Interviewer: The target is pseudoazurin: MLTRRNFMFSVAAMAGTGSALACPAPASVGNAHSVLMLNAACGDPDTPNVFEPAILRIKPGDSVTFVPTDAGHNSASKRGMIPNGADAWNGAMDTNLTVEFPIPGIYGHICLPHYEWGMVGLIVVGNDLSNLHSVKKVRHPGSARKVFRSLLKELEA

The starting design is an 81-residue minibinder: MLSREQIRKAAKGFLRELRRAGIDPESVSLEEAKKQLFYLSLAYAPIVDWDDEALEAFEARISDDEAAKIFREVLLEEASQ

A model of the two together, with the target as the first chain:
Amino acid sequence: MLTRRNFMFSVAAMAGTGSALACPAPASVGNAHSVLMLNAACGDPDTPNVFEPAILRIKPGDSVTFVPTDAGHNSASKRGMIPNGADAWNGAMDTNLTVEFPIPGIYGHICLPHYEWGMVGLIVVGNDLSNLHSVKKVRHPGSARKVFRSLLKELEA
Amino acid sequence: MLSREQIRKAAKGFLRELRRAGIDPESVSLEEAKKQLFYLSLAYAPIVDWDDEALEAFEARISDDEAAKIFREVLLEEASQ
């Protein structure tokens, strides 16, 4: 039987619909990508408040739209977790926000309402991990520390 | 500087999130609630570059009594809806 990870690959091969059993899927069309802001992980209602994907890998110059698929979320870059020279962002609550990523490196972002509860994510631009050491030094409250640690460890694998 | 109306909007937002999560508002410390007032205020009035010093200044500016009063007022307003 396929694991949850393999199931997501199978669903990604089919165009998703908006039914109660069909998870919305983040999209990539050329150089434009999306990150969904959700009340619960796709296929796992016991994992609340997530960005999907939690780690997004893109090329320099690509854009990402943070999509409020569920209400009550935003995306903001985390101070100290973006490359030197990159622009910070803070999206308004419940708003589609599109950000361009011309500068390679690791970008940490958070949902402000759910930051302490671990709603955080990473965007990796150009497979550039040169700012990993700096990013790992940033302190986080509550569950965000453990979630960021896990995501950052995945980048090193 | 955040206005009282912005802080009240954040308090309403926080109480909605607690209700959605099934968390009793009385189980949340005022210290935690004040941090959430700050974070939600940033999401409603998007200030791009904030830090722990801004959070600490916000926490020092709003007393526990003021925070409790704001949440009490918001709860009473929602009960009337």

Where do they meet?

Designer: Mostly on the target's loops. The binder's first helix lies by the target's His114, its second covers Met93 and Leu112 through Glu116, and the following loop runs past Asn90 to Arg79. All structures and binding effects here come from computation, not measurement.

Interviewer: The first step puts tyrosine in place of the binder's Ala43. What happens?

Designer: It is predicted to impair binding severely. Alanine sits against the target's Leu112 and Pro113, its backbone hydrogen-bonded to that of Met93. With tyrosine, no reliable pose emerges, probably because so close an approach leaves no room for a ring.

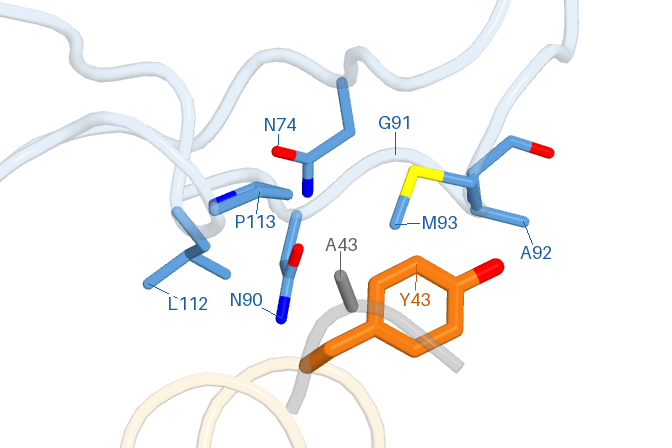
Tyrosine in place of Ala43, overlaid on the earlier pose near Met93, Leu112 and Pro113, with the old side chain gray, the new orange and target residues blue. Only one of the repeated predictions is pictured each time, with dashes for its possible hydrogen bonds; the text counts only contacts that most of the models share.

Interviewer: And glutamine in place of Glu17, in the first helix?

Designer: Predicted binding is essentially unchanged. The neutral amide trades a hydrogen bond to the target's His114 for one to the Gly72 backbone, while the binder's Arg20 loses its hydrogen bonds. The starting design remains the incumbent, the best so far.

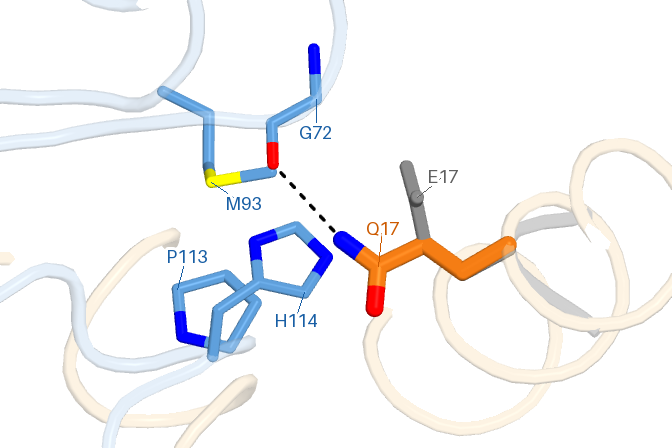
Glutamine in place of Glu17, with the target's Gly72 and His114.

Interviewer: What about tryptophan in place of Tyr44?

Designer: That is expected to reduce affinity. Tyrosine rests on the target's Met93 from the second helix. The variant cannot be placed with confidence, so excess bulk is only a guess at the cause.

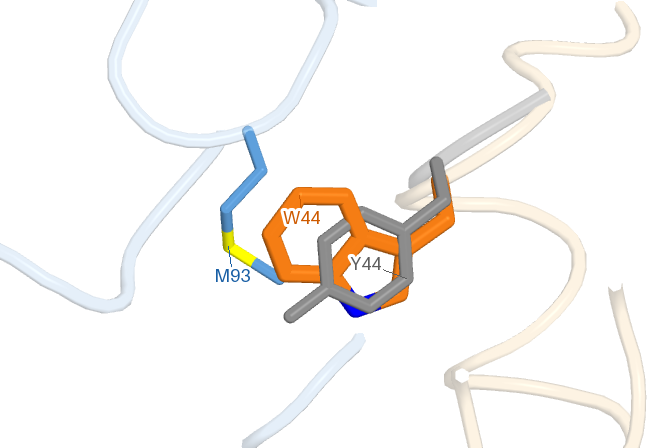
Tryptophan in place of Tyr44, beside the target's Met93.

Interviewer: Back at position 17, how does aspartate in place of Glu17 fare?

Designer: It is predicted to improve binding, and becomes the incumbent. The shorter acid keeps the hydrogen bond to the target's His114, adds one to Asn49 and touches Trp117. The pose shifts: the binder's Lys9 forms a salt bridge with the target's Asp94, and Arg20 exchanges its earlier hydrogen bonds for one to the target's Asn39 backbone. The benefit may come from this whole rearrangement.

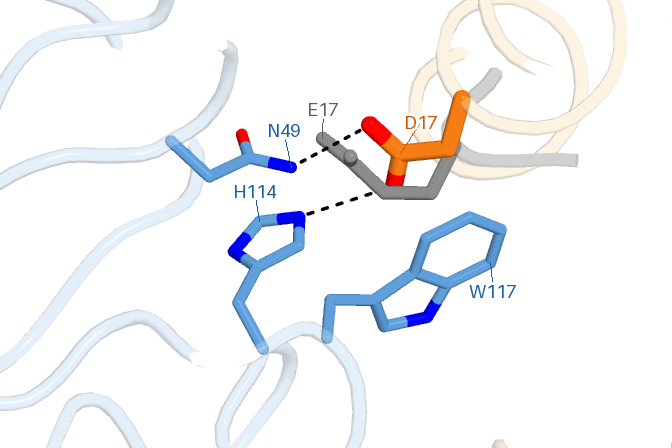
Aspartate in place of Glu17, with the target's Asn49, His114 and Trp117.

Interviewer: Does isoleucine in place of Leu30 matter?

Designer: Expected affinity hardly moves. Neither side chain makes lasting contact with the target from this part of the second helix.

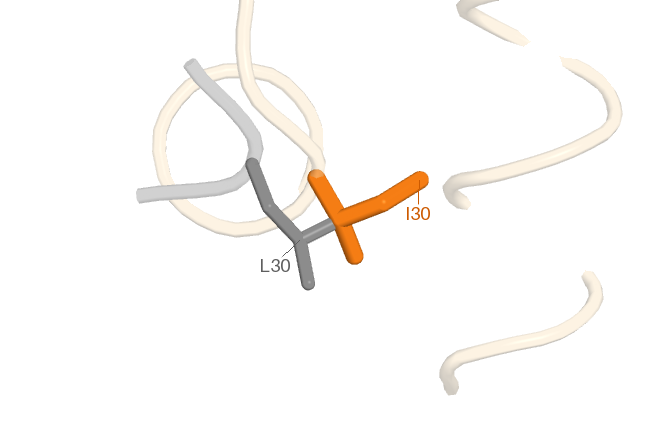
Isoleucine in place of Leu30, with no target residue close enough to draw.

Interviewer: What about phenylalanine in place of Tyr39, together with isoleucine in place of Val48?

Designer: The pair is predicted to impair binding. Without the hydroxyl, position 39 loses its hydrogen bond to the target's Glu116, and it no longer touches Tyr115. In the loop, isoleucine keeps valine's contact with the target's Ala88 and Trp89 but not Asn90. The binder's Ala45 also loses a backbone hydrogen bond to Asn90. Either mutation could be responsible.

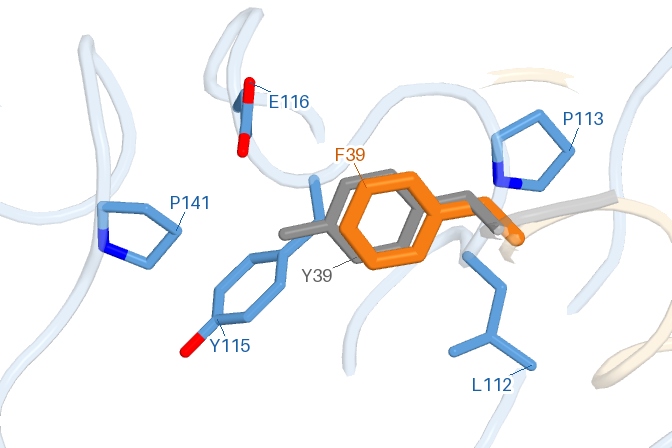
Phenylalanine in place of Tyr39, near the target's Leu112, Tyr115 and Glu116.

Interviewer: And threonine in place of Asp17?

Designer: Affinity is expected to fall. Threonine still reaches the target's Asn49 and Trp117 but loses the His114 hydrogen bond, and the binder's Lys35 loses a salt bridge to Glu116. Taken with glutamate and glutamine, this suggests that both length and chemistry count here, with a short carboxylate fitting best.

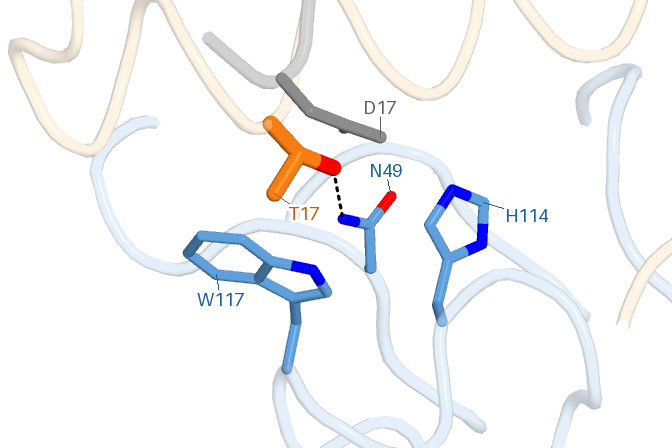
Threonine in place of Asp17, with the target's Asn49, His114 and Trp117.

Interviewer: How about lysine in place of Val48, plus methionine in place of Glu59?

Designer: Together they are predicted to impair binding greatly. Lysine stays on the target's Ala88 and Trp89 but leaves Asn90, and the binder's Ile47 loses its backbone hydrogen bond there. Position 59, in the third helix, has no steady contact before or after. This step cannot separate their effects.

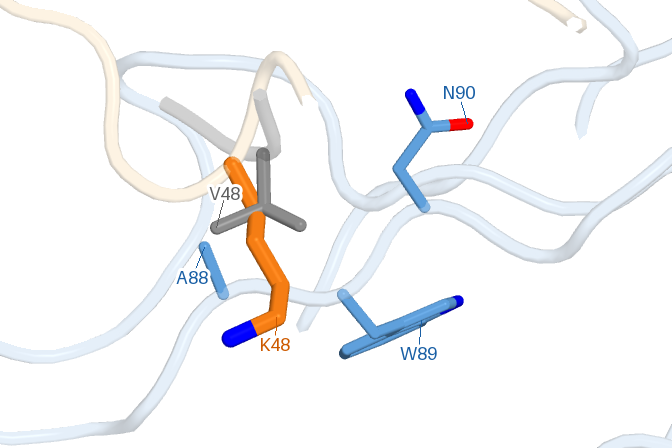
Lysine in place of Val48, by the target's Ala88, Trp89 and Asn90.

Interviewer: What comes of isoleucine in place of Ala45 and lysine in place of Asp51?

Designer: They are expected to reduce affinity. Position 45 loses its backbone hydrogen bond to the target's Asn90. Aspartate lies against the target's Arg79, whereas lysine only grazes it. Repulsion between positive charges is plausible, though neither mutation is isolated.

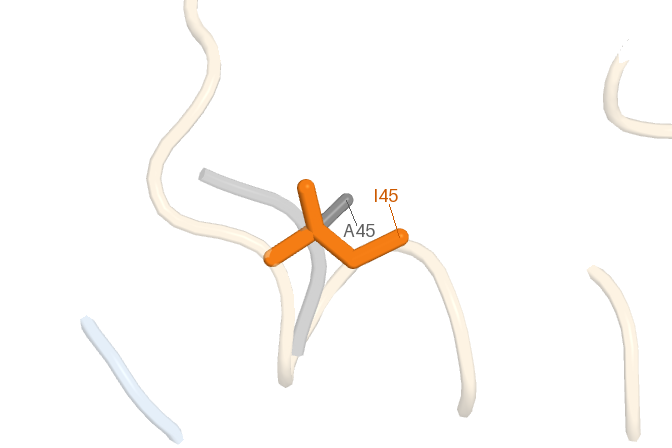
Isoleucine in place of Ala45, with no target residue within drawing range.

Interviewer: And glutamate in place of Gln36?

Designer: No real change in binding is predicted. Both side chains merely brush the target's Pro113 and Trp117. The binder's Lys35 loses its salt bridge to Glu116 at no evident cost. The incumbent still carries only Asp17.

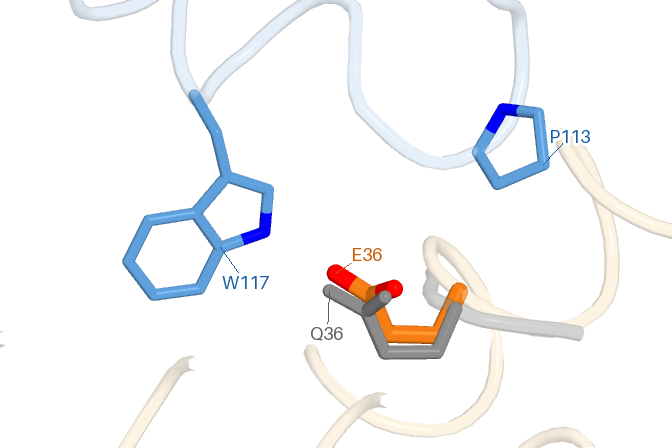
Glutamate in place of Gln36, near the target's Pro113 and Trp117.

Interviewer: What about tryptophan in place of Leu40, with glycine in place of Pro46?

Designer: This is predicted to improve binding greatly, and both mutations join the incumbent. Leucine scarcely reaches the target's Met93, whereas the broad indole ring lies against Met93 and Pro113. Glycine grazes Asn90, where proline has no steady contact. The pose shifts, bringing the binder's Ala43 onto Pro113 and Trp50 onto Leu112, while Asp17 leaves Asn49 and Trp117 and settles against His114. Better hydrophobic coverage is a likely reason, but a more flexible loop may contribute too.

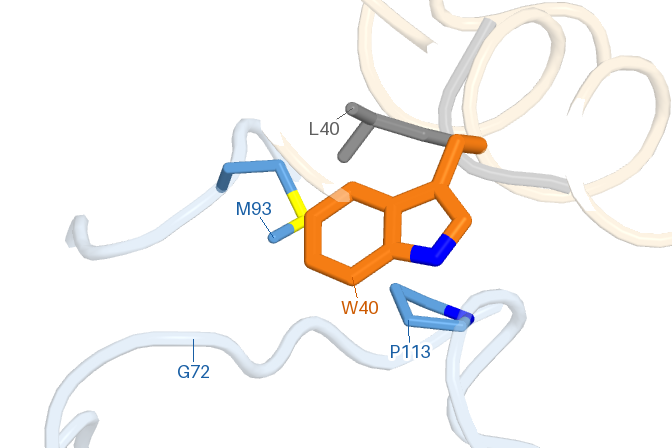
Tryptophan in place of Leu40, with the target's Gly72, Met93 and Pro113.

Interviewer: How does methionine in place of Trp50 do?

Designer: A large loss of affinity is expected. From the loop, tryptophan covers the target's Leu112 and Tyr115, but methionine holds on to neither. The pose moves, and the binder's Asp49 loses its salt bridge to Arg79. The ring seems to anchor the loop in a way a slender, flexible chain cannot.

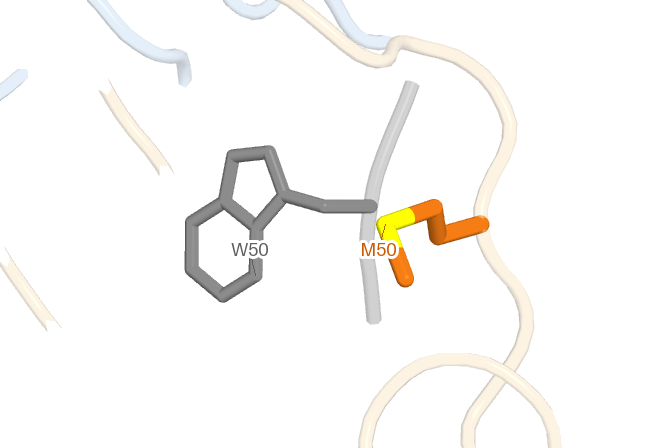
Methionine in place of Trp50, with no target residue near enough to show.

Interviewer: And aspartate in place of Ile47, alongside glutamate in place of Asp52?

Designer: The combination is predicted to impair binding. Position 47 keeps its backbone hydrogen bond to the target's Asn90, and the longer acid at 52 gains a salt bridge to the target's Lys78. These contacts don't explain the decline.

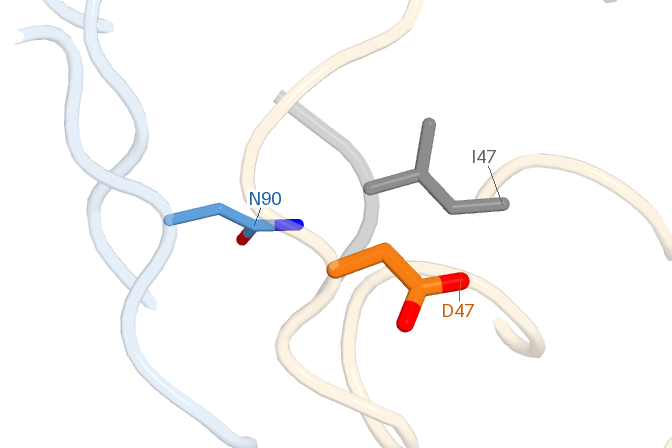
Aspartate in place of Ile47, beside the target's Asn90.

Interviewer: What about threonine in place of Ile47, alone?

Designer: That is also expected to reduce affinity. The backbone bond to the target's Asn90 survives, while the binder's Asp51 stops resting against Arg79. Both variants make position 47 smaller and more polar, so isoleucine may help shape the loop.

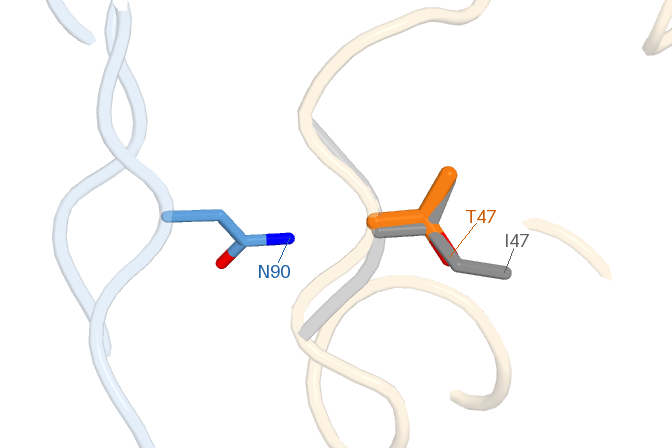
Threonine in place of Ile47, beside the target's Asn90.

Interviewer: Does glutamate in place of Arg61 have an effect?

Designer: Predicted binding stays level. The charge reverses, but at a spot on the third helix where neither residue engages the target.

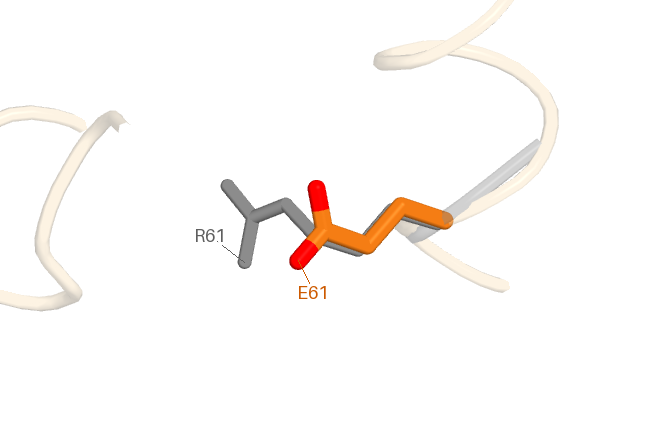
Glutamate in place of Arg61, with no target residue in drawing range.

Interviewer: And tyrosine in place of Glu32?

Designer: Expected affinity is about the same. Glutamate sits near the like charge of the target's Glu116, whereas tyrosine leans on that residue and hydrogen-bonds to Trp117. The binder's Arg20 meanwhile leaves Asn39 for the target's Ala71 backbone. The local chemistry looks more favorable without a net gain, so the incumbent keeps Glu32.

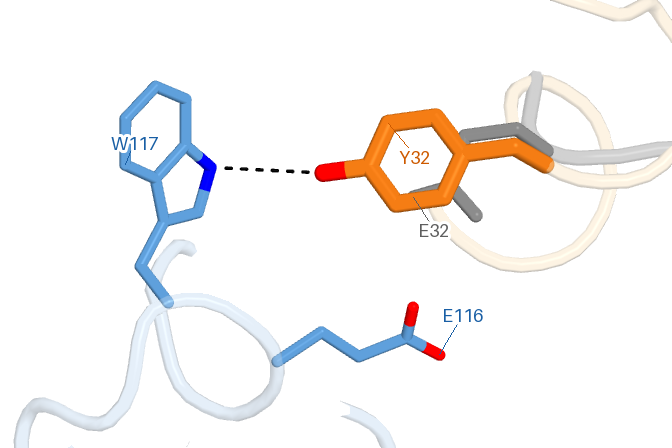
Tyrosine in place of Glu32, with the target's Glu116 and Trp117.

Interviewer: What happens with leucine in place of Arg20?

Designer: It is predicted to impair binding. Arginine extends from the first helix to the target's Asn39, and leucine makes no lasting contact. That polar edge probably suits a long, polar side chain.

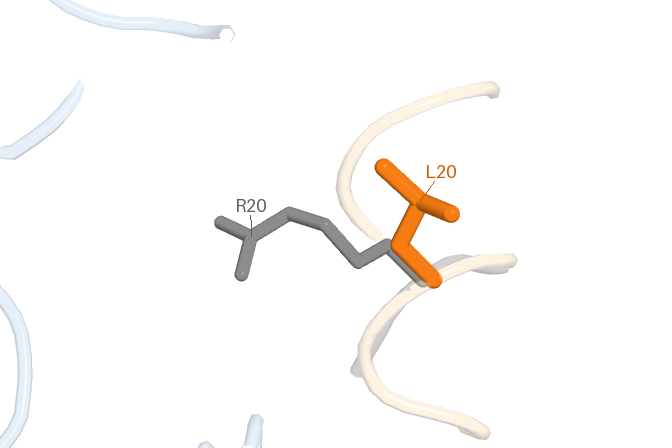
Leucine in place of Arg20, with no target residue close enough to draw.

Interviewer: How about threonine in place of Ala45 and proline in place of Asp49?

Designer: The pair is expected to reduce affinity. Position 45 stays clear of the target either way, but proline forfeits the salt bridge to the target's Arg79. The pose shifts, and the binder's Leu42 loses its backbone hydrogen bond to Asn90. Lost charge pairing or a stiffer loop could explain it, though threonine may share the blame.

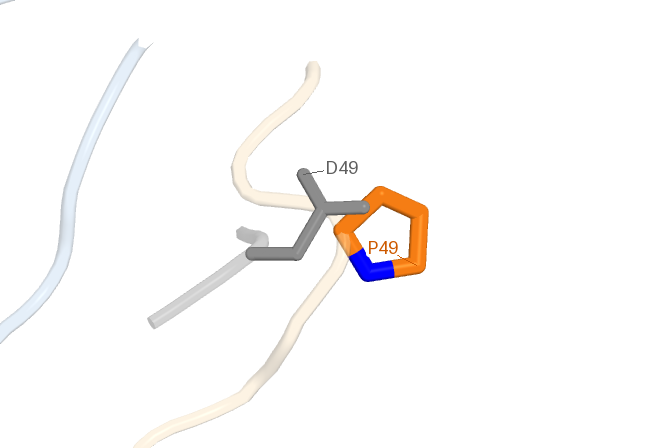
Threonine's partner mutation, proline in place of Asp49, with no target residue near enough to show.

Interviewer: And lysine in place of Val48, by itself?

Designer: Binding is predicted to be much the same. The pose shifts, and lysine again touches the target's Ala88 and Trp89 but not Asn90. The earlier large loss may therefore reflect Met59, the pairing or the different incumbent. Valine stays.

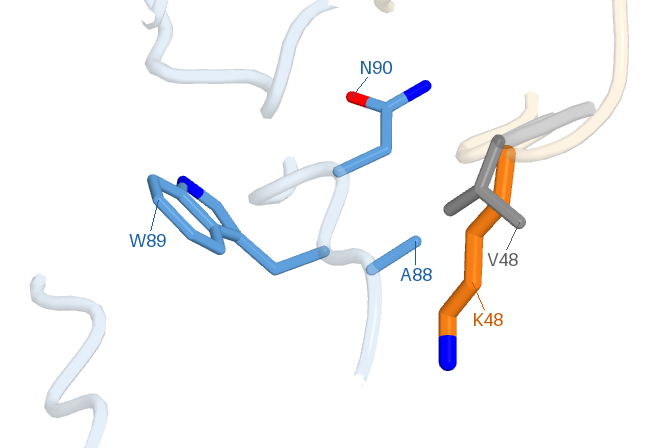
Lysine in place of Val48, with the target's Ala88, Trp89 and Asn90.

Interviewer: Which design comes out best overall?

Designer: The one carrying Asp17, Trp40 and Gly46. It has a confidently modelled interface and is predicted to bind far better than the start.

Its sequence is: MLSREQIRKAAKGFLRDLRRAGIDPESVSLEEAKKQLFYWSLAYAGIVDWDDEALEAFEARISDDEAAKIFREVLLEEASQ

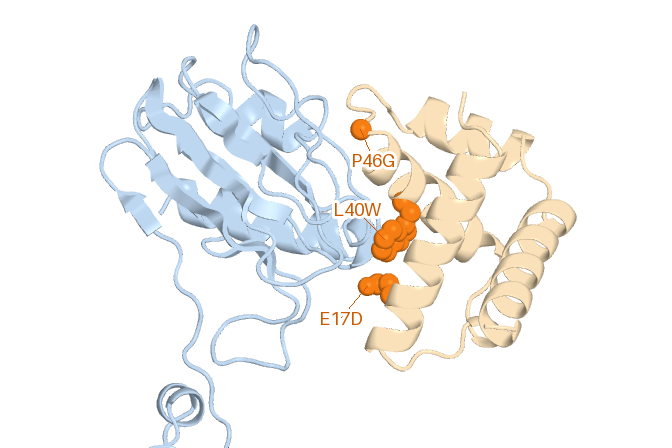
The final complex, with the target pale blue, the binder pale orange and side chains that differ from the start as orange spheres.

Interviewer: So what does this target want from a binder?

Designer: The predictions favor aromatic coverage of the target's Met93, Leu112, Pro113 and Tyr115, supplied by the binder's Tyr39, Trp40, Tyr44 and Trp50, with a small alanine at 43. Trp40 is supported only together with Gly46. Around that patch, they favor a short acid at 17 for the target's His114, arginine at 20 by Asn39, and acids at 49 and 51 facing Arg79. The backbones of the binder's Leu42 and Ile47 hydrogen-bond to the target's Asn90.

They argue against enlarging positions 43 or 44, removing the ring at 50, or making 47 polar, and more tentatively against losing the acids near Arg79. The single mutations at 30, 32, 36, 48 and 61 make little predicted difference.